Side-chain changes in a nanobody against an ArsR-type helix-turn-helix protein

The target is an HTH arsR-type domain-containing protein from a Patescibacteria bacterium: MTIKYLEKIFKSLATRKRLEIIKLLTTQGGMSVSDIANRIKLSLKSTSKHLIVLRQAGFLDREQKQYDALYSLAADLSSHERYLLKLVSD

The starting nanobody: EVQLQASGGGLVQPGGSLRLSCAASGISLNYYPLSWYRQAPGKQREVVATITGFFNTTYQDSVEGRFTISRDMAKNTVYLQMNSLKPEDTAVYFCNAKQSGYGRENYWGQGTQVTVSS

Structure prediction before any mutation:
């Protein structure tokens, strides 16, 4: 792992709401944007912004559904990323 | 078309082991809570094991310590490792992928028979 990669990872997780999203997805599995927004008590727009940041950092995968999108933890996370997410969810 | 295909059942002696597999097509299991259910003749279908997220597993009391649910996202497959099998475990086993969010998806595989008998 490079320092540049670590910086990207830690910056993406350095917000309370994004840590809440990670914890939800680690324990609940995939969730719609609407359900995530309701659980973390943010607007759909604010929730989507956080999800985009986490997805761009490589933590999340996204699938479009008819009226909403599903987000889940990325299927191709490295062992180090999975360990980090476990620390967040504990 | 979404399909869940369960396999790996069979006849085994008490104390034996079986590994059930459930391969999915038409959906990525990464987005769904995953469960194994079983149904013995004349009984209601019951949940045996559930995996959500990466780390959250739950088990029916009667199988905890003997059964392990797991998944392989690269193969889009969920497994049930069944050890120390007992006659009471005899049932048809079903895999399930269920999303309770908007759209409320609920997918079932065909059952696979597990028979534990001497």
């Amino acid at each position: 792992m490079t320092i540049k990669y670590l910086e990207k990872i830690f910056k993406s997780l350095a917000t309370r709401k994004r840590l809440e999203i990670i914890k939800l997805l680690t324990t609940q599995g995939g969730m719609s944007v609407s359900d995530i927004a309701n659980r973390i008590k943010l607007s759909l727009k604010s929730t989507s912004k956080h999800l985009i940041v986490l997805r761009q950092a490589g933590f999340l995968d996204r699938e479009q559904k008819q009226y909403d999108a599903l987000y889940s933890l990325a299927a191709d996370l490295s062992s180090h990323e999975r360990y980090l997410l476990k620390l967040v969810s504990d | 078309e979404v399909q869940l295909q369960a396999s790996g059942g069979g006849l085994v002696q008490p104390g034996g082991s079986l590994r059930l597999s459930c391969a999915a097509s038409g959906i990525s299991l990464n987005y769904y809570p995953l469960s194994w259910y079983r149904q013995a003749p004349g009984k209601q279908r019951e949940v045996v094991a559930t995996i959500t997220g990466f780390f959250n597993t739950t088990y029916q009391d009667s199988v905890e310590g003997r059964f392990t649910i797991s998944r392989d996202m690269a193969k889009n497959t969920v497994y049930l490792q069944m050890n120390s099998l007992k006659p009471e475990d005899t049932a048809v086993y079903f895999c399930n992928a269920k999303q309770s969010g908007y759209g409320r998806e609920n997918y079932w595989g065909q059952g696979t028979q597990v028979t534990v008998s001497s």

The site spans the target's helix end at Thr26 to Gln28, the loop that follows, strands carrying Asp61 to Glu63 and Leu70 to Leu73, and a helix bearing Arg82, Leu85 and Lys86. Initially, the binder's Asn30 and Tyr31 (CDR1) lie against the strands, Thr52 and Phe54 to Asn56 (CDR2) face the helices, and Gln99 (CDR3) reaches the loop. All structures and binding effects here are computed, and only experiments could confirm them. Numbering is sequential along each chain, not by an antibody scheme, and substitutions are always in the binder.

1. Ser28 to Pro with Phe55 to Ile is predicted to bind worse than the starting design. Ser28, in CDR1, has no lasting target contact, while Phe55 rests on target Thr26 and Lys86. The variant cannot be placed reliably, so its contacts offer no explanation.

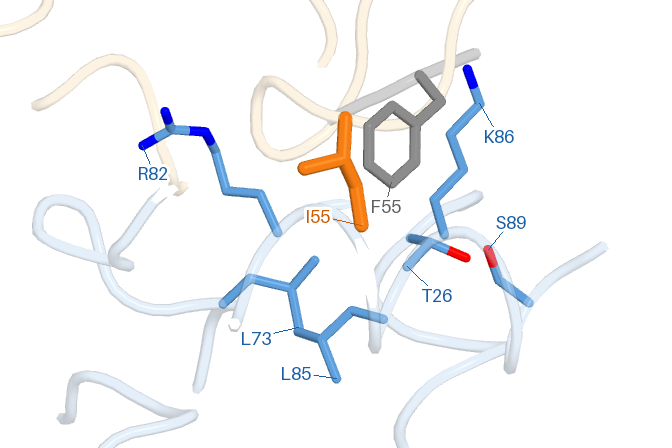
Phe55 to Ile near target Thr26, Leu85 and Lys86, with the old side chain gray, the new one orange and target residues blue. Throughout, dashed lines are the polar contacts of just the one model drawn; some don't hold up in repeat predictions, and the text doesn't count them.

2. Ser28 to Pro with Gln99 to Leu is expected to be a stronger binder and becomes the best design so far. Leu99 gives up glutamine's hydrogen bond to the backbone of target Gly30 but lies against both that residue and Leu70, plausibly a good nonpolar match. Pro28 only grazes target Glu63. Binder Asn30 and Tyr31 gain hydrogen bonds to target Asp61 and Gly30, respectively, while Thr52 and Phe54 lose theirs. Neither substitution can be credited alone.

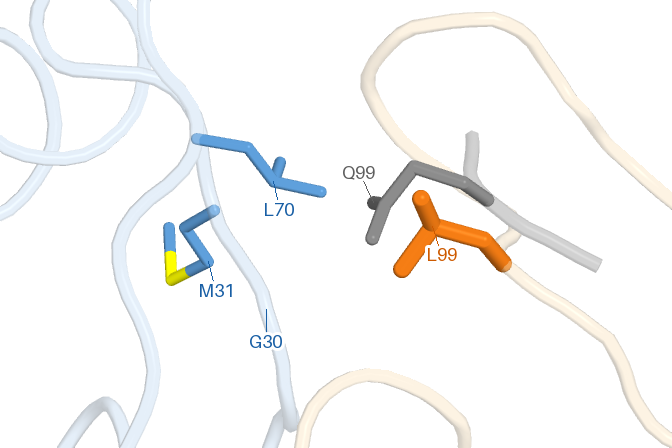
Gln99 to Leu beside target Gly30, Met31 and Leu70.

3. Phe55 to Ile alone is predicted to bind far worse. Phe55 now covers target Thr26, Leu85 and Lys86, whereas isoleucine misses Leu85. In this setting, the smaller side chain apparently fills the space between the helices less well.

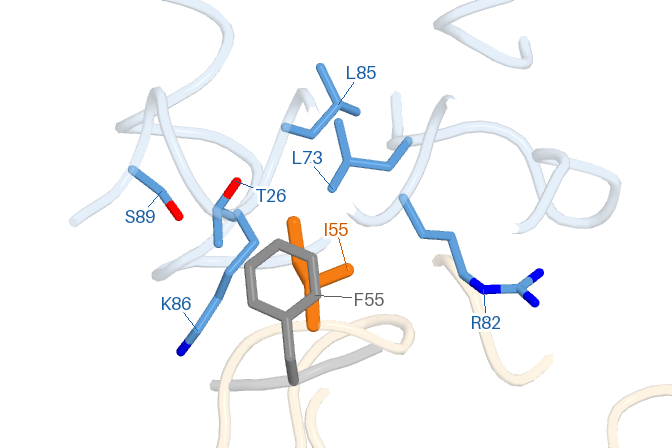
Phe55 to Ile among target Thr26, Leu85 and Lys86.

4. Combining Phe54 to Leu, Phe55 to Leu and Glu105 to Pro is predicted to diminish binding sharply. This removes the ring lying on target Ala74, Ala75, Leu77 and Arg82, its aromatic neighbour, and a CDR3 salt bridge to target Lys65. No dependable pose emerges, and any of these losses could matter.

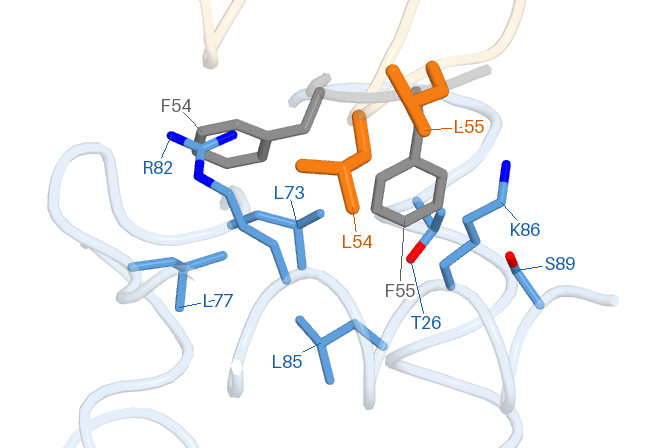
Phe54 to Leu and Phe55 to Leu near target Thr26, Leu77, Arg82 and Leu85.

5. With Asn30 to Thr, Gly101 to Arg and Tyr102 to Val, predicted binding is greatly reduced. Asn30 hydrogen-bonds to target Asp61, Ser72 and Leu73, a network that shorter threonine may not reproduce. In CDR3, Gly101 brushes target Asp35 and Tyr102 leans on Ser32 and Asp68. The new arrangement is too uncertain to assign a cause.

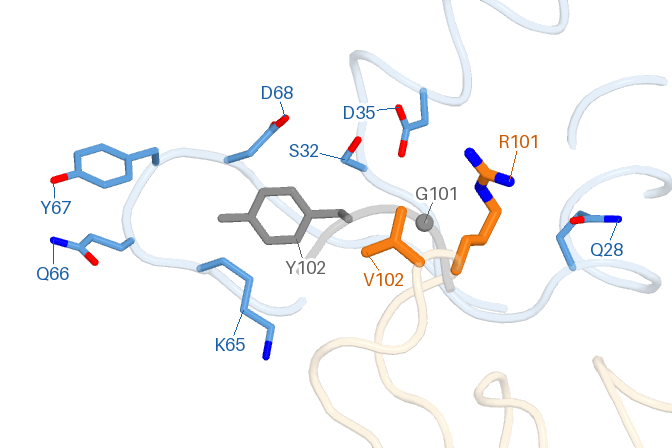
Tyr102 to Val and Gly101 to Arg, overlaid on the earlier pose, near target Ser32, Asp35 and Asp68.

6. Pro28 to Val, Thr52 to Leu and Tyr102 to Asp together are predicted to be very damaging, and leave no trustworthy pose. Pro28 has little contact to lose. Leucine might crowd target Thr27 and Gln28, where Thr52 sits, and aspartate would bring a like charge near target Asp68.

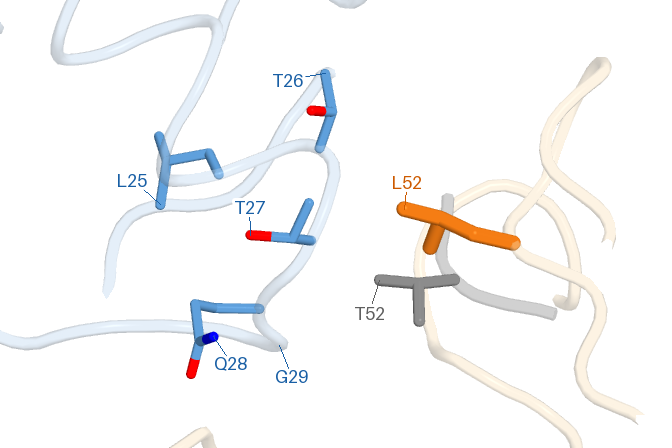
Thr52 to Leu next to target Thr26, Thr27 and Gln28.

7. Asn56 to Arg is expected to give a much weaker binder. Asn56 sits against target Thr26, and the arginine variant has no reliable placement. A long, charged side chain may be hard to accommodate at this helix end.

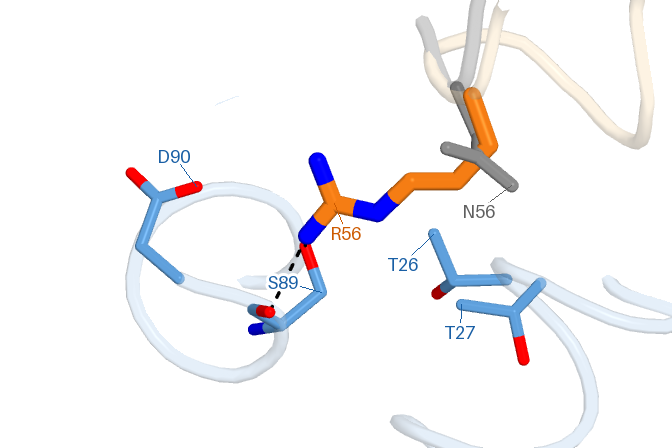
Asn56 to Arg near target Thr26, Thr27 and Ser89.

8. Phe54 to His is predicted to bind much worse. Phenylalanine contacts target Ala74, Ala75, Leu77 and Arg82. Burying a polar ring on this largely nonpolar patch could be costly, though the variant's position is too doubtful to check.

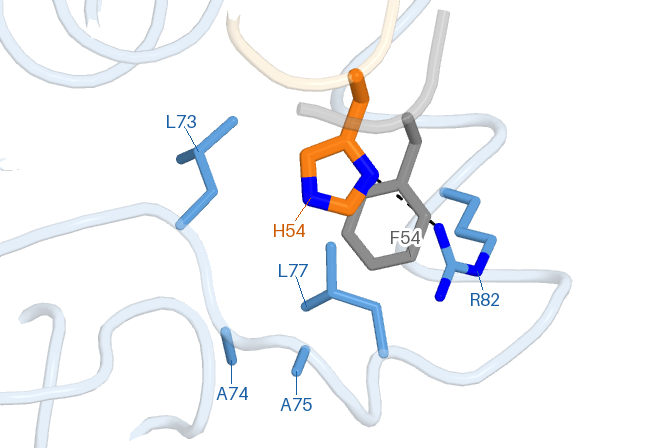
Phe54 to His beside target Ala74, Ala75, Leu77 and Arg82.

9. Predicted binding is heavily reduced by Thr52 to Leu with Tyr102 to Trp. Both add bulk, one against target Thr27 and Gln28, the other against Ser32 and Asp68. Crowding is possible at either place, but no convincing pose shows where.

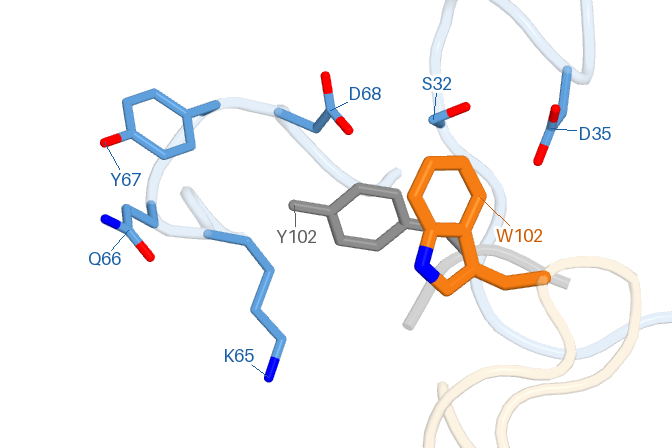
Tyr102 to Trp near target Ser32, Lys65 and Asp68.

10. Leu99 to Tyr with Tyr102 to Gln is predicted to be strongly damaging. A larger ring replaces the leucine on target Gly30 and Leu70, while the ring on target Ser32 and Asp68 disappears. The binder's placement becomes uncertain, leaving the two effects unresolved.

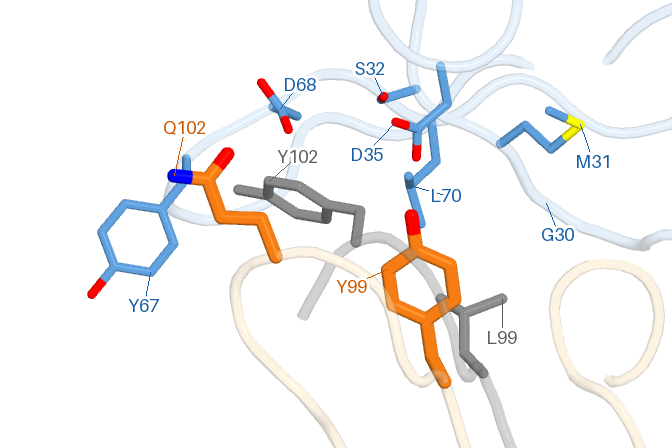
Tyr102 to Gln and Leu99 to Tyr near target Gly30, Ser32, Asp68 and Leu70.

11. Tyr31 to Phe with Tyr102 to Asp is predicted to bind worse. Phe31 still nestles among target Asp61, Glu63 and Leu70 to Ser72, but without the hydroxyl it loses hydrogen bonds to the backbone of Arg62 and Glu63. Asp102 makes no lasting contact. Binder Tyr32 gains a hydrogen bond to target Glu63 and Phe54 shifts its contacts, evidently without making up the difference.

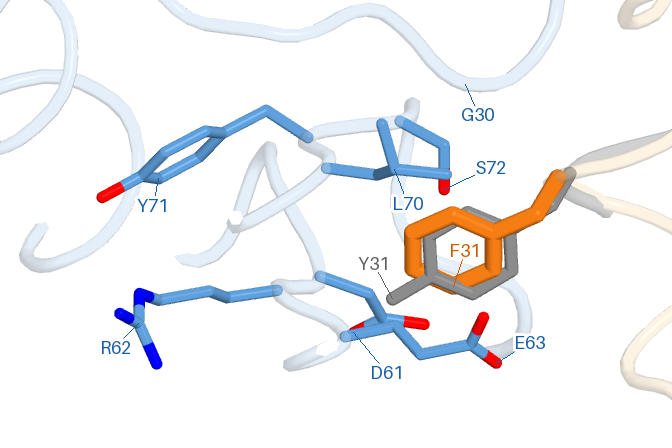
Tyr31 to Phe among target Asp61, Arg62, Glu63 and Leu70.

12. Tyr31 to Ser is expected to make a far weaker binder, with no credible pose. Serine has a hydroxyl but neither the ring to cover the target's strands nor the reach to the backbone of Arg62 and Glu63. This suggests that Tyr31 is an anchor.

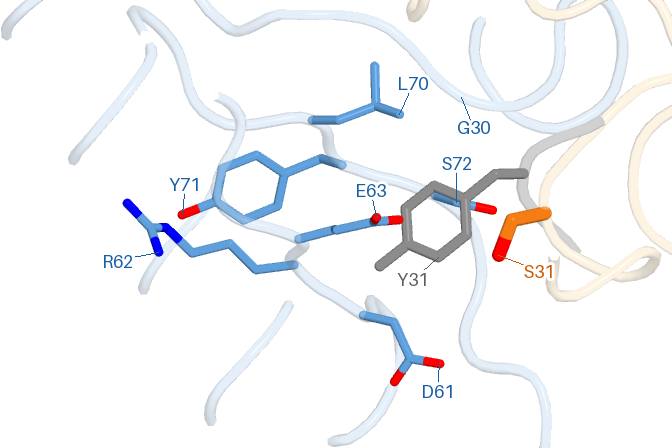
Tyr31 to Ser, overlaid on the earlier pose, near target Arg62, Glu63 and Leu70.

13. Pro33 to Ser with Phe54 to Gly is predicted to diminish binding. Pro33, in CDR1, lightly touches target Gln28 and Gly29, and Phe54 covers the patch around Leu77. Neither replacement holds a steady contact. Binder Phe55 picks up target Leu73, seemingly too little compensation.

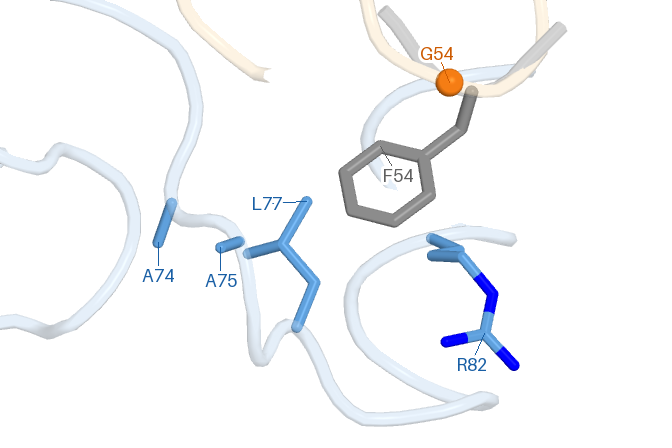
Phe54 to Gly near target Ala74, Ala75, Leu77 and Arg82.

14. For Phe55 to Leu alone, predicted binding is much reduced. Leucine is still hydrophobic, but with Phe54 next door it may not replace the ring's coverage of target Thr26, Leu85 and Lys86. The pose is too unreliable to confirm this.

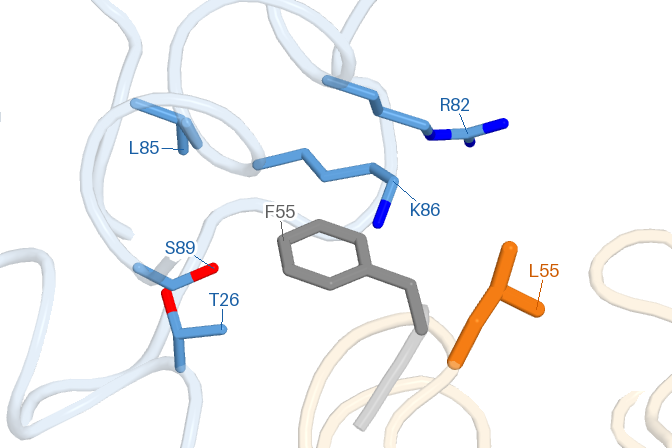
Phe55 to Leu beside target Thr26, Leu85 and Lys86.

15. Tyr31 to Leu, Tyr32 to Arg and Leu99 to Met are together predicted to bind far worse. The ring and hydroxyl on the strands go, a positive charge arrives near target Lys65, and a more flexible chain replaces the leucine on target Leu70. Losing Tyr31 could suffice, but no clear pose emerges.

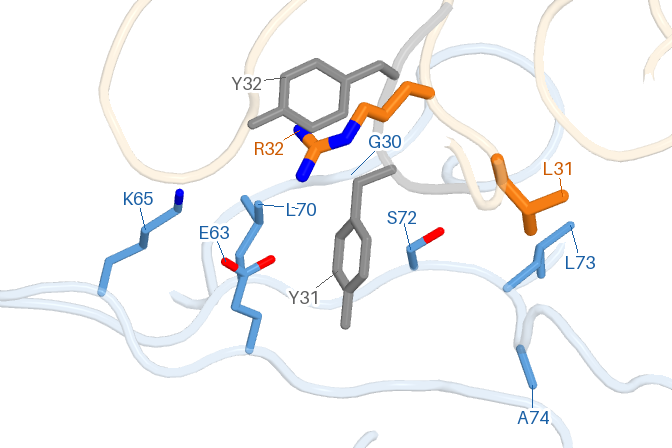
Tyr31 to Leu and Tyr32 to Arg, overlaid on the earlier pose, near target Glu63, Lys65 and Leu70.

16. Pro28 to Leu, Phe55 to Tyr and Asn56 to Thr are expected to yield a much weaker binder. Tyrosine adds a hydroxyl to the ring lying on target Leu85, and threonine reshapes the contact with target Thr26. Without a dependable placement, the cause stays open.

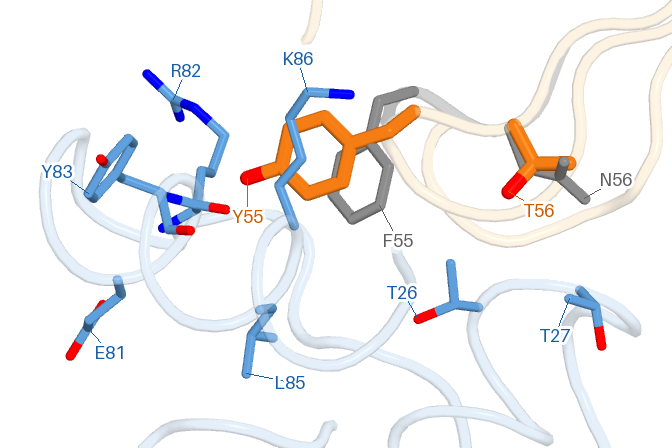
Phe55 to Tyr and Asn56 to Thr, overlaid on the earlier pose, near target Thr26, Leu85 and Lys86.

17. Thr52 to Val is predicted to boost binding and is carried forward. Valine keeps threonine's shape and its contacts with target Thr27 and Gln28, while binder Asn56 gains a hydrogen bond to the backbone of target Thr26. The threonine hydroxyl has had no target partner since variant 2, so a methyl group probably suits the spot better.

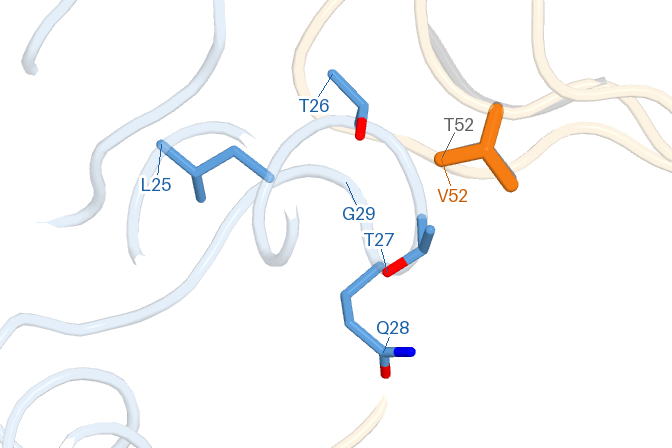
Thr52 to Val against target Thr26, Thr27 and Gln28.

18. With Phe54 to Gly, Phe55 to Ile and Ser100 to Val, predicted binding is improved, and all three are kept. Gly54 only skims target Arg82, but Ile55 adds target Leu73 and Arg82 to the Thr26, Leu85 and Lys86 contacts. Binder Val52 shifts from target Gln28 toward Thr26, and Glu105 loses its salt bridge. Position 100, in CDR3, has no steady target contact before or after. Given variants 3 and 13, removing the Phe54 ring may let isoleucine settle between the helices, although Val52 and Val100 could also contribute.

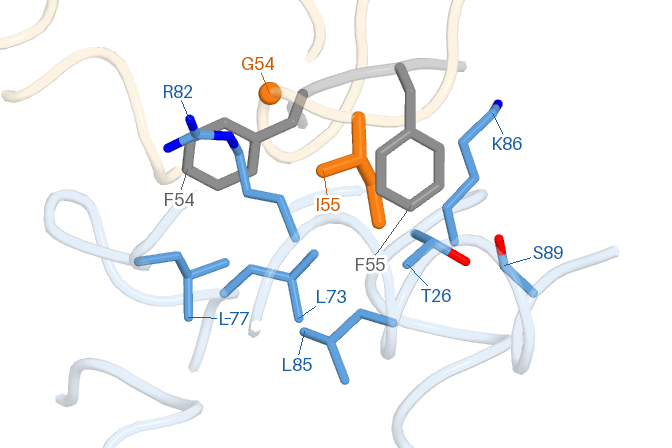
Phe55 to Ile and Phe54 to Gly near target Thr26, Leu73, Arg82, Leu85 and Lys86.

19. Gly54 to Ala is predicted to bind worse. Both residues just brush target Arg82. Binder Glu105 regains its salt bridge, and Tyr102 moves from target Lys65 to Asp68. These contacts do not explain the decline; the loop may need glycine's backbone freedom when Ile55 follows it.

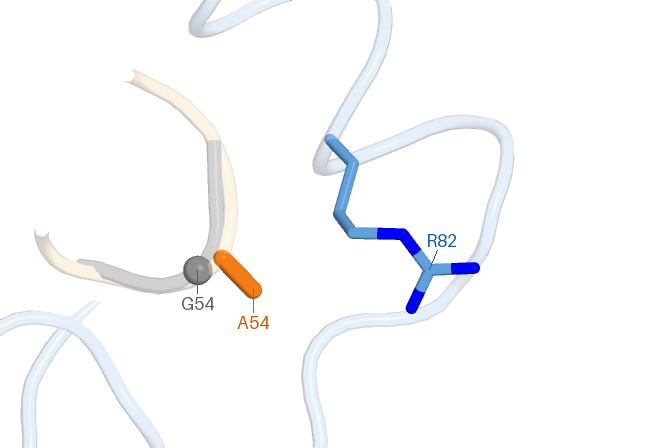
Gly54 to Ala beside target Arg82.

The best design overall is variant 18, carrying Pro28, Val52, Gly54, Ile55, Leu99 and Val100. It is predicted to bind far better than the start, with moderate confidence in the modelled interface: EVQLQASGGGLVQPGGSLRLSCAASGIPLNYYPLSWYRQAPGKQREVVATIVGGINTTYQDSVEGRFTISRDMAKNTVYLQMNSLKPEDTAVYFCNAKLVGYGRENYWGQGTQVTVSS

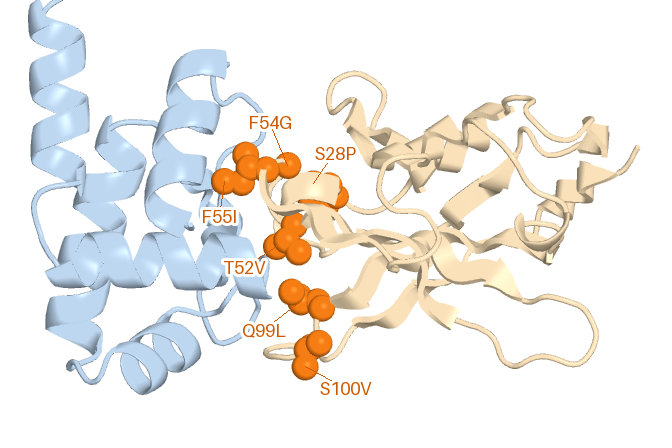
The final complex, with the target pale blue, the binder pale orange and side chains that differ from the start as orange spheres.

Against the target's strands, the predictions favor tyrosine at binder position 31, supplying both a ring and hydrogen bonds to the backbone. Asn30 adds a polar network beside it, though it is never varied alone. At the helices, they favor compact, nonpolar Val52, Asn56 bonding to the backbone of target Thr26, and Gly54 paired with Ile55, which contacts target Leu73, Arg82, Leu85 and Lys86. In CDR3, they favor Leu99 on target Gly30 and Leu70 and Tyr102 on target Ser32, although the evidence comes from combined substitutions.

The predictions argue against serine at 31, arginine at 56, histidine at 54, alanine in place of Gly54, and shrinking Phe55 while Phe54 remains. Leucine at 52 appears only in combinations predicted to bind much worse. Above all, positions 54 and 55 are best judged together, since the preferred side chain at one seems to depend on the other.